Biochemist: The target is a pentatricopeptide repeat-containing protein from Rotaria, possibly one domain of it, and the binder is an antibody Fv. Residues are numbered sequentially along each chain.
Target sequence: MPDSFCHDNQIQTALIDMWGKIGYMDKAKEIFEKNLQPDQTMHNSMIHGYGLNGKSVEAIQHYHRLPKDFIDEITNISVLNARSHSGLIDEACSIFQSIRNKTETIYSAMIDCFSRGSFFEEAQKLIDECELSHPPSVSMYS
Starting VH and VL: VH: EVKLEESGGGLVQPGGSMKLSCVASGFTFSFYAINWVRQSPEKGLEWVAEIVTWFSEFVTYYAESVKGRFTISSDKSKRSVYLQMNNLRAEDTGIYFCSLGIDFEDYWGQGTLVTVSS VL: QAVVTQESALTTSPGETVTLTCRSSTGSIKYHPQVNWVQEKPDHLFTGLIGGTNYRIPGVPARFSGSLIGDKAALTITGAQTDDEAIYFCALLRFDDIVFGGGTKLTVL

The two are predicted to dock like this:
């Protein structure tokens, strides 16, 4: 049997999260590269760690290299939150437009991105679009 | 229409240097990748280097066999990507292609021959 | 050090369906990065066919499709034509590198 501690995706994901949060992304990447069966959570931790460390191109590269089945709401939030100085808004818009099932949380992440960049007209357009896609309960109008 | 044109190949002695160029046009995406891939009878297709571009930022990747000897770079004003090849070896001989990755699309140039021989 | 394995040669006939496969030495492709398929015709003419494992590149005939079958990636040609005679490479697009298979020579008789 392989060593189960070395192949436990939950333990390895926690280590990736730890190394990413303290700024040692090379260590996180080393752990990731040794895993033969990375799951969605491990991928999401890598993207998040890249974003925390200002490695926005690496975060987006990782996102675009994922199998489509591995992309979930957390994945999309992580890449939208990835930091890029000159290109965050345009690439974030492109990724946002490509998401088929846009949840309220995904809208909120993109609205926050526009608001932090002082793109208030664009943020308002997304707020309106979100309300059309996720309307308030009809019972609130009675 | 996407177009890729490689140039700069030729005959070079072992230990020499050569610079390949790839002119890439016909796209307007802010996020894309350019790769150098080489083909030889002995090794088939072998990936060499990648430059991943996101607006004004980029990251580069290299095959282990060329790391420290080859440098991929770009000049956006000339729509060009370069491969600077130093300390060339006989095993670097092959046809060098540039390819463009945009989203899930993959486009290839015609190749340029590099021969490393005494 | 991943090794990507393809059939060295396959033979089919016009109108038949043929499936080319691509396997990684490091395990099942379903847990790993995307697979591209590329066609080489004489005089080193390379044409991308499939990206992202199953995305048909615009302009590629609909008879070409990409999929996963078990632990392998697959390129299927439904209704092969004589013009499909070529060498087909798969490429495993990992996060820091790209690994090509040895190529499959497809003969259409």
């Amino acid at each position: 049997m392989p060593d189960s501690f070395c192949h436990d995706n939950q333990i390895q994901t926690a280590l990736i999260d730890m190394w990413g949060k303290i700024g040692y992304m090379d260590k996180a990447k080393e752990i990731f590269e040794k895993n033969l069966q990375p799951d969605q959570t491990m991928h999401n931790s890598m993207i998040h760690g890249y974003g925390l460390n200002g490695k926005s191109v690496e975060a987006i590269q990782h996102y675009h290299r994922l199998p489509k089945d591995f992309i979930d709401e957390i994945t999309n939030i992580s890449v939208l939150n990835a930091r890029s100085h000159s290109g965050l808004i345009d690439e974030a818009c492109s990724i946002f437009q490509s998401i088929r099932n846009k949840t309220e949380t995904i809208y909120s992440a993109m609205i926050d991105c526009f608001s932090r960049g002082s793109f208030f007209e664009e943020a308002q357009k997304l707020i309106d679009e979100c309300e059309l896609s996720h309307p308030p309960s009809v019972s609130m109008y009675s | 229409e996407v177009k890729l044109e490689e140039s700069g190949g030729g005959l070079v002695q072992p230990g020499g240097s050569m610079k390949l160029s790839c002119v890439a046009s016909g796209f307007t995406f802010s996020f894309y990748a350019i790769n150098w891939v080489r083909q030889s009878p002995e090794k088939g297709l072998e990936w060499v280097a990648e430059i991943v571009t996101w607006f004004s930022e980029f990251v580069t990747y290299y095959a282990e066999s060329v790391k420290g000897r080859f440098t991929i770079s770009s000049d956006k004003s000339k729509r060009s990507v370069y491969l600077q090849m130093n300390n060339l070896r006989a095993e670097d001989t092959g046809i060098y292609f540039c390819s463009l990755g945009i989203d899930f699309e993959d486009y290839w140039g015609q190749g340029t021959l590099v021969t490393v021989s005494s | 050090q991943a090794v990507v394995t393809q059939e060295s040669a396959l033979t089919t006939s016009p109108g038949e369906t043929v499936t080319l496969t691509c396997r990684s030495s490091t395990g099942s492709i379903k847990y790993h990065p995307q697979v591209n398929w590329v066609q080489e015709k004489p005089d080193h003419l390379f044409t991308g066919l499939i990206g992202g494992t199953n995305y048909r590149i615009p302009g590629v005939p609909a008879r070409f499709s990409g999929s996963l079958i078990g632990d392998k990636a697959a390129l299927t040609i439904t209704g092969a034509q004589t013009d499909d005679e070529a060498i087909y490479f798969c490429a495993l697009l990992r996060f820091d590198d790209i690994v090509f298979g040895g190529g499959t020579k497809l003969t259409v008789l």
How does this design sit?

Structural biologist: Keep in mind that the poses, and the binding verdicts drawn from them, are computed; none of this is measured. In the model, both chains lie mainly against target helices. VH F31 rests on the target's I60, H64 and E91, VH E50 forms a salt bridge with R65, and VH W54 and F55 cover the stretch from G87 to E91. VH F104 lies on K68. On the other side, VL F95 nestles among F32, H43, H62 and R65, while VL D96 pairs with K29 but sits close to the like-charged E33. VL H32 and Q34 hydrogen-bond to the target's backbone.

Biochemist: Take VH F104→L/VL Y31→R/VL P33→Y, one replacement in CDR-H3 and two in CDR-L1. Is it correct to say that this variant outperforms the incumbent in binding the target?

Structural biologist: Incorrect; its predicted performance is on par, so the starting design stays the incumbent. VH L104 still lies on the target's K68, as F104 did. VL Y31 had been against Q37, whereas R31 moves to F70. VL P33 only grazed R65, and Y33 only grazes P67. My inference is that one set of modest contacts replaces another.

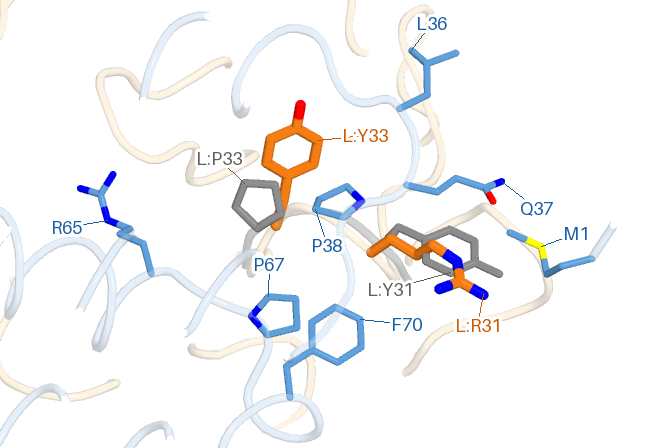
Close-up of VL Y31→R/P33→Y near target residues Q37, R65, P67 and F70, with the old side chains gray, the new ones orange and the target's residues blue. In every panel, a dashed line is a polar contact in that particular model; only those that persist from model to model count as bonds in the text.

Biochemist: Next, VH G101→L/VH F104→D/VL H32→K, two in CDR-H3 and one in CDR-L1. Would you call the result a stronger or weaker binder?

Structural biologist: Stronger, by prediction, and all three replacements are carried forward. VH D104 now forms a salt bridge with the target's K68, where F104 merely lay against it. VH L101 grazes R65; G101 had no lasting contact. VL K32 keeps the hydrogen bond to the backbone of L36 but loses the packing there. Opposite charges at K68 probably help, yet the three arrived together, so none can claim the gain.

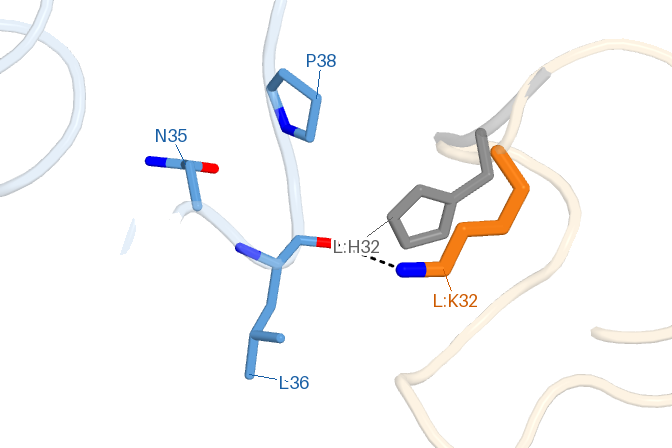
Close-up of VL H32→K beside target residues N35, L36 and P38.

Biochemist: VL F95→K, in CDR-L3. How does this variant stack up against the incumbent?

Structural biologist: Far behind it, according to the predictions, and the incumbent stays. F95 is surrounded by the target's F32, H43, H62, R65 and L66. With K95, the model no longer settles on a reliable pose, so there are no new contacts to read. A likely reason is that lysine gives up the aromatic ring and brings a positive charge near R65.

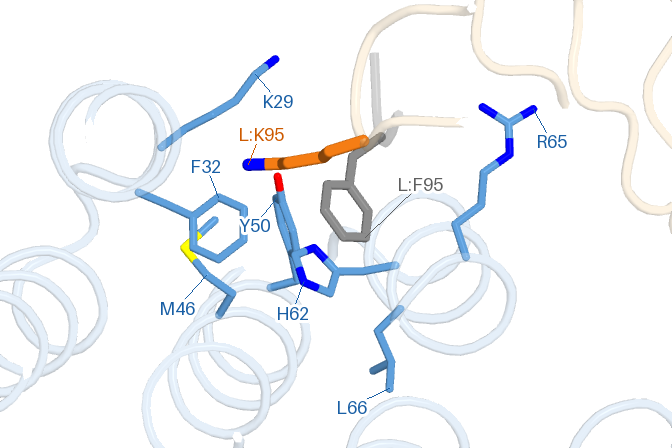
Close-up of VL F95→K, the variant laid onto the earlier design's pose, with target residues F32, H62, R65 and L66.

Biochemist: VH E57→L/VL Y31→R/VL G52→L, spread over CDR-H2, CDR-L1 and CDR-L2. Describe the change in predicted affinity.

Structural biologist: Predicted affinity falls a long way, and the incumbent stays. Beforehand, VH E57 skims the target's S56, V57 and L88, VL Y31 lies on Q37 and F70, and VL G52 just reaches K68. Afterwards the pose is unreliable, so contacts can't show which replacement does the harm.

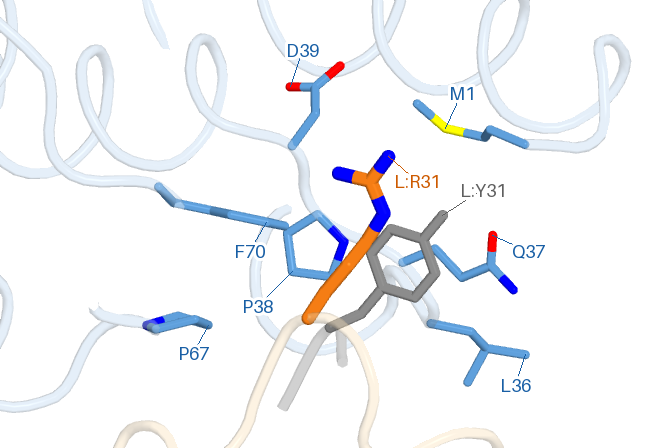
Close-up of VL Y31→R, the variant laid onto the earlier design's pose, with target residues L36, Q37, P67 and F70.

Biochemist: VH D104→H/VL P33→L/VL R94→P, in CDR-H3, CDR-L1 and CDR-L3. Is binding to the target preserved in this variant?

Structural biologist: No, it's reduced, by prediction, and the incumbent stays. VH H104 still touches the target's K68, but the salt bridge is gone. VL L33 skims R65 and P67 just as P33 did, and VL P94 keeps the backbone hydrogen bond to R65. Elsewhere, VH E50 loses a hydrogen bond to Q61. Losing the acid opposite K68 is a plausible cause, though the replacements came as a set.

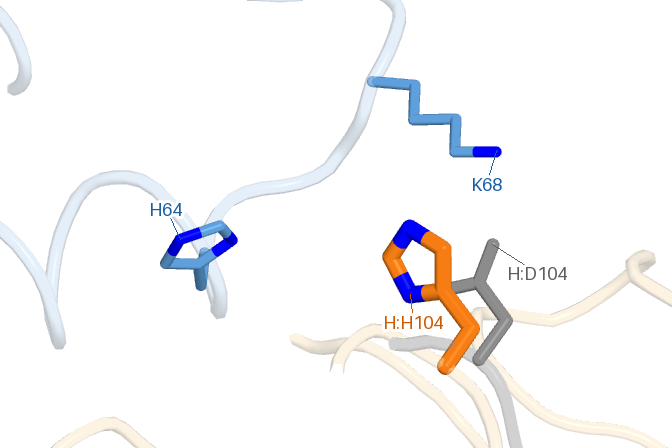
Close-up of VH D104→H near target residues H64 and K68.

Biochemist: VL D96→Y, in CDR-L3. Is it correct to say that it outperforms the incumbent?

Structural biologist: Incorrect; it is predicted to be on par, and the incumbent stays. D96 pairs with the target's K29 while sitting near E33, which carries the same charge. Y96 leans on both and adds a hydrogen bond to Y50. Relief from the repulsion at E33 may offset the lost salt bridge.

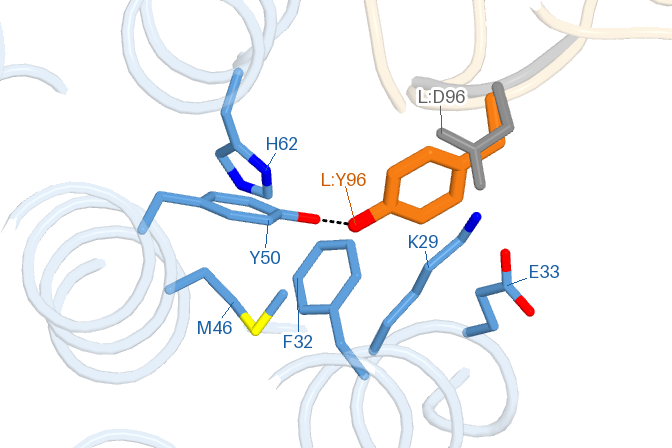
Close-up of VL D96→Y with target residues K29, E33 and Y50.

Biochemist: Back to position 95 with VL F95→P. Stronger or weaker binder?

Structural biologist: Weaker, by prediction; the incumbent stays. P95 still meets the target's F32, H62 and R65, and its backbone gains a hydrogen bond to Q61, but contact with H43 and L66 disappears. Proline has no aromatic ring, which probably leaves this site less well filled.

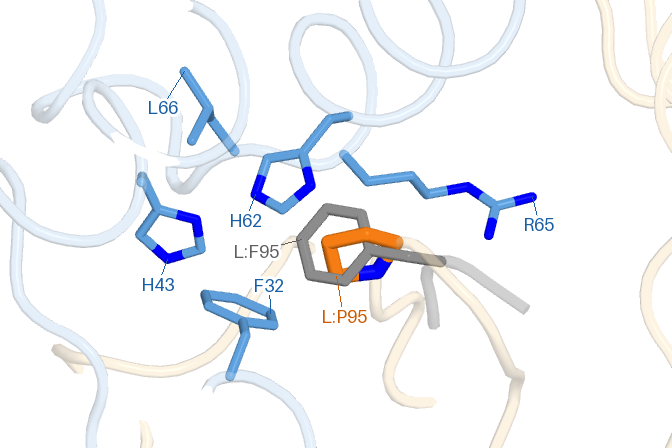
Close-up of VL F95→P among target residues F32, H43, H62, R65 and L66.

Biochemist: VL L93→E, also in CDR-L3. How does it stack up against the incumbent?

Structural biologist: Behind it, in the predictions, and the incumbent stays. L93 lies against the target's R65. E93 does too, and adds a salt bridge. On paper that looks like a gain, so the contacts don't explain the drop.

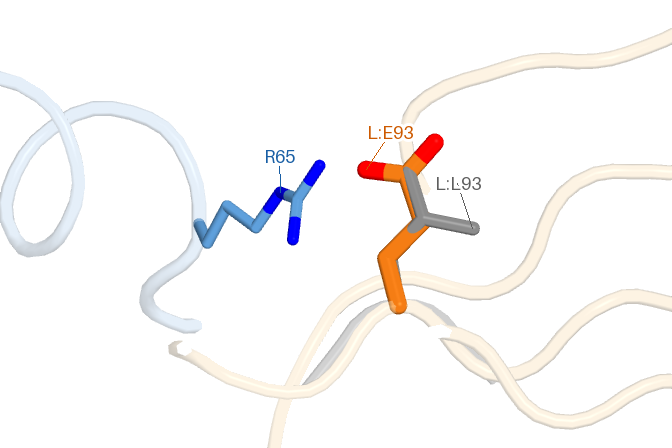
Close-up of VL L93→E beside target residue R65.

Biochemist: VL P33→E/Q34→Y/F95→W, two in CDR-L1 and one in CDR-L3. Describe the change in predicted affinity.

Structural biologist: Predicted affinity drops steeply, and the incumbent stays. Q34 hydrogen-bonds to the backbone of the target's H64 and L66 and lies against R65 and K68. F95 fills its site among F32, H43, H62, R65 and L66, while P33 only skims R65 and P67. The variant has no dependable pose. Nothing here separates the three, so tryptophan at 95 isn't judged on its own.

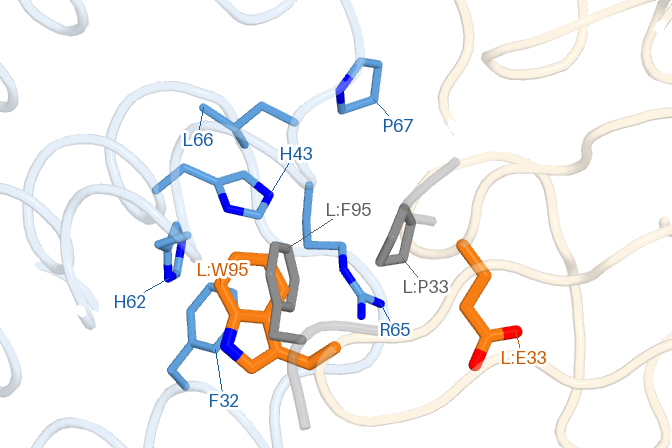
Close-up of VL P33→E/F95→W with target residues F32, H62, R65 and P67.

Biochemist: VH F31→S, in CDR-H1. Is binding preserved?

Structural biologist: No, it's strongly reduced, by prediction, and the incumbent stays. F31 covers the target's I60 and H64. With S31, the model can't place the binder with confidence. Serine is small and polar, so it probably can't replace the phenylalanine's hydrophobic contact.

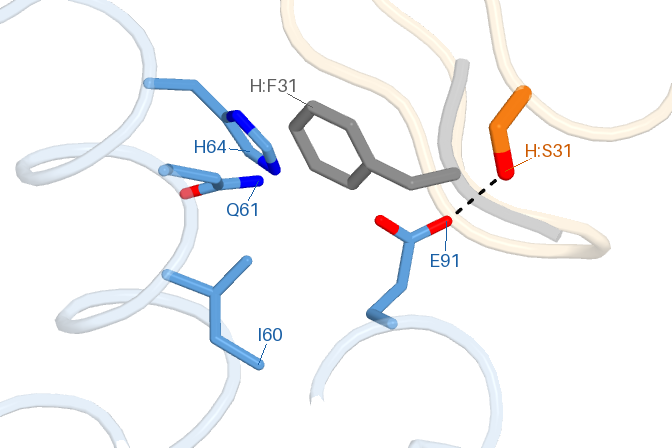
Close-up of VH F31→S near target residues I60, Q61, H64 and E91.

Biochemist: VL G52→V, in CDR-L2. Is it correct to say that it outperforms the incumbent?

Structural biologist: Incorrect; it underperforms in the predictions, and the incumbent stays. G52 hardly reaches the target's K68, whereas V52 rests on it. Meanwhile VL Q34 loses its own contact with K68. That exchange alone doesn't clearly account for the result.

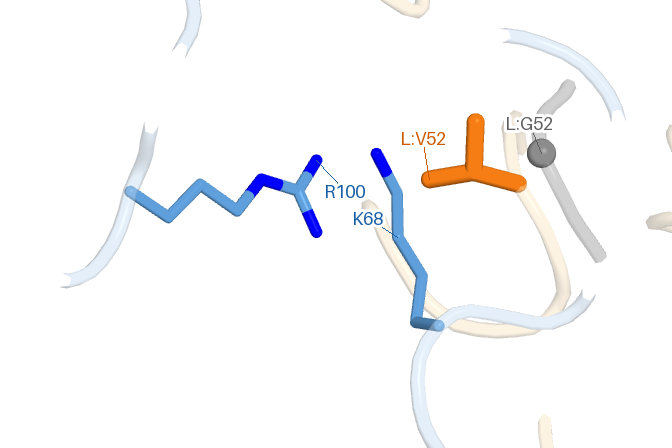
Close-up of VL G52→V near target residues K68 and R100.

Biochemist: VH W54→D, in CDR-H2. Stronger or weaker binder?

Structural biologist: Stronger, by prediction, and D54 is carried forward. W54 spreads over the target's S56, V57, I60, R83 and E91, while D54 touches only L88. VH F31 gains E91, but VH F55 loses D90 and E91. The contact list shrinks, so it doesn't explain the gain. An acid in the neighborhood of R83 may be favorable, but that is only an inference.

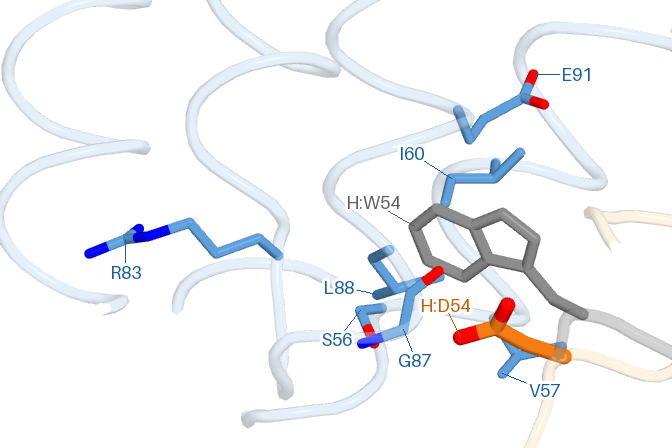
Close-up of VH W54→D with target residues V57, I60, R83, L88 and E91.

Biochemist: VH E57→D, in CDR-H2. How does it stack up against the incumbent?

Structural biologist: Roughly level, by prediction, so the incumbent stays. E57 hydrogen-bonds to the target's S84 and lies on H85. D57 merely skims S56, V57 and L88, while VH F55 picks up D90. Aspartate keeps the negative charge on a shorter side chain, and the lost contacts seem to matter little.

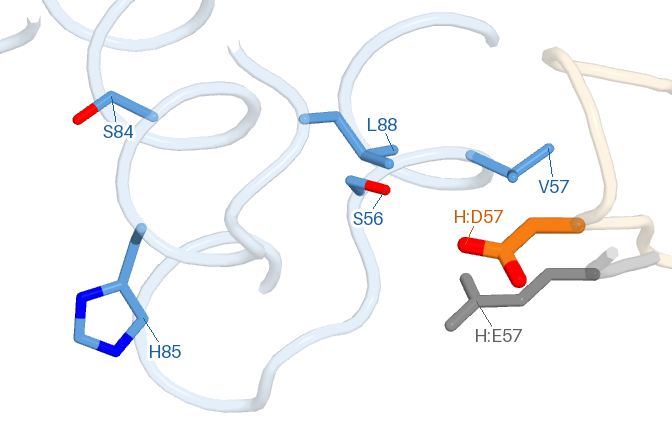
Close-up of VH E57→D near target residues S56, S84, H85 and L88.

Biochemist: VH F31→P, back in CDR-H1. Describe the change in predicted affinity.

Structural biologist: Predicted affinity falls, and the incumbent stays. F31 now touches the target's V57, I60, Q61, H64 and E91; P31 holds none of them. Its neighbors partly compensate, with VH Y32 reaching I60 and H64 and VH F29 reaching C93. However, the salt bridge between VH D104 and K68 is lost. The missing aromatic contact is the likeliest reason.

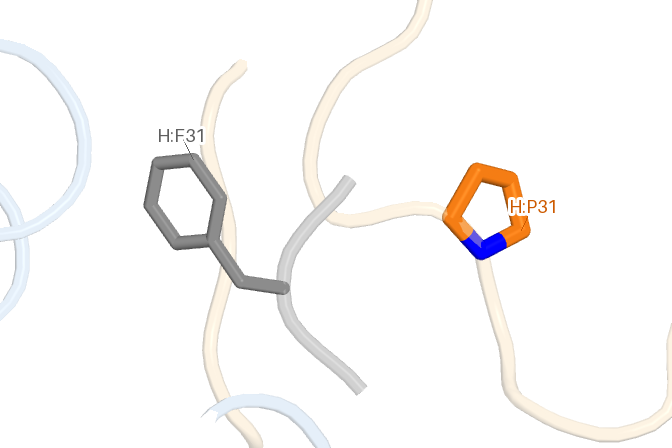
Close-up of VH F31→P, the old binder laid onto the new pose, with no target residue close enough to be drawn.

Biochemist: VL P33→Y, in CDR-L1, this time alone. Is binding preserved?

Structural biologist: Preserved and improved, by prediction, and Y33 is carried forward. It does little directly, skimming the target's R65 and P67 where P33 skimmed R65. The larger changes are next door: VL K32 lies on F32 and hydrogen-bonds to its backbone, and the backbone of VL Y31 hydrogen-bonds to H43. VL F95 gives up H43. The benefit may therefore come through the neighbors.

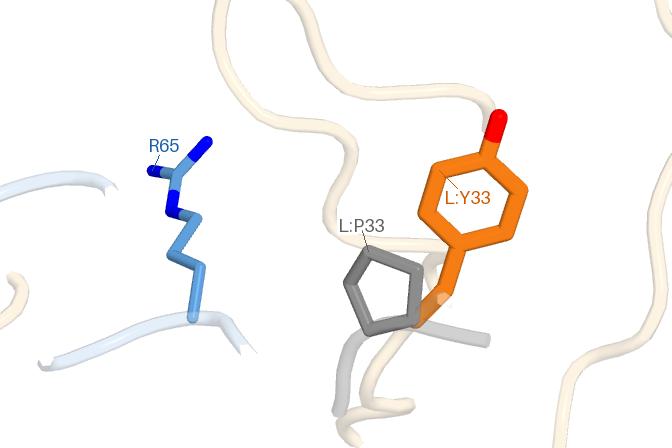
Close-up of VL P33→Y beside target residue R65.

Biochemist: VH F55→K, in CDR-H2. Is it correct to say that it outperforms the incumbent?

Structural biologist: Incorrect; predicted performance is on par, and the incumbent stays. F55 rests on the target's D90 and E91, while K55 only grazes L88 and D90. Lysine's positive charge near those two acids may make up for the lost ring.

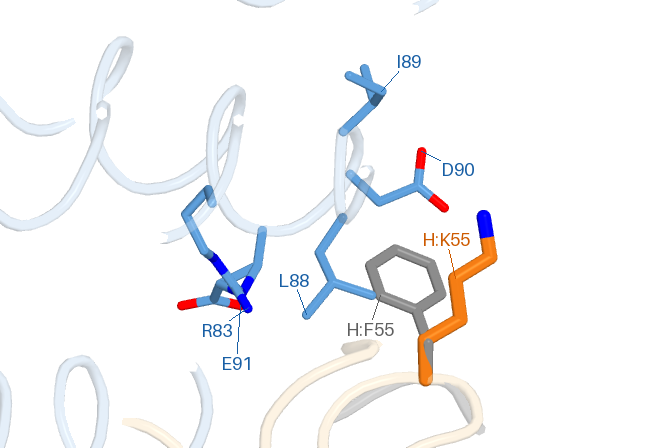
Close-up of VH F55→K near target residues L88, D90 and E91.

Biochemist: VH E57→D again, now with VL Y33 in the incumbent. Stronger or weaker binder?

Structural biologist: Neither; it is predicted to be comparable, and the incumbent stays. E57 hydrogen-bonds to the target's S56 here, and D57 only skims S56 and V57. As before, that bond appears to contribute little.

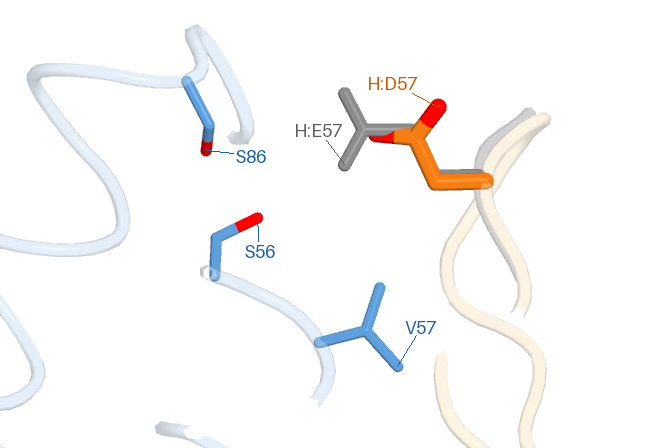
Close-up of VH E57→D near target residues S56, V57 and S86.

Biochemist: So which design is the overall best?

Structural biologist: The one carrying VH W54→D/G101→L/F104→D and VL H32→K/P33→Y. It is predicted to bind far better than the starting design, though whether it really binds is unknown.
Final VH and VL: VH: EVKLEESGGGLVQPGGSMKLSCVASGFTFSFYAINWVRQSPEKGLEWVAEIVTDFSEFVTYYAESVKGRFTISSDKSKRSVYLQMNNLRAEDTGIYFCSLLIDDEDYWGQGTLVTVSS VL: QAVVTQESALTTSPGETVTLTCRSSTGSIKYKYQVNWVQEKPDHLFTGLIGGTNYRIPGVPARFSGSLIGDKAALTITGAQTDDEAIYFCALLRFDDIVFGGGTKLTVL

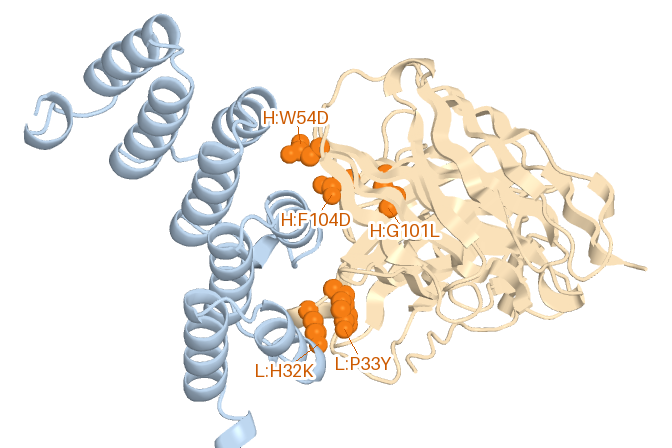
The whole final complex, target pale blue and binder pale orange, with the side chains that differ from the start as orange spheres.

Biochemist: What does this target want from a binder?

Structural biologist: The predictions favor aromatic rings at two anchors. VH F31 covers the target's I60, Q61, H64 and E91, and both serine and proline do worse there. VL F95 sits against F32, H62, R65 and L66, and lysine and proline both lose ground; tryptophan was only tried in company.

They also favor charges that answer the target's own. VH D54 helps by itself, and the final model pairs it with R83. VH D104 pairs with K68, though it arrived with other replacements, as did the histidine that fared worse. VH E50 pairs with R65 but was never varied. In VL, K32 reaches the backbone of F32, E33 and N35, again with shared credit.

Biochemist: And the rest of VL?

Structural biologist: Y33 helps on its own, although it only drew level in an earlier set. At 93, keep leucine: glutamate does worse even with a salt bridge to R65. At 52, keep glycine, since valine does worse alone. Q34 makes useful-looking hydrogen bonds to the backbone of H64 and L66, but its one replacement came in a set.

Some positions are forgiving: VH E57 accepts aspartate, VH F55 accepts lysine and VL D96 accepts tyrosine, each without a predicted gain. What to avoid is stripping the ring from either anchor, or assuming that an extra contact or salt bridge must mean tighter binding.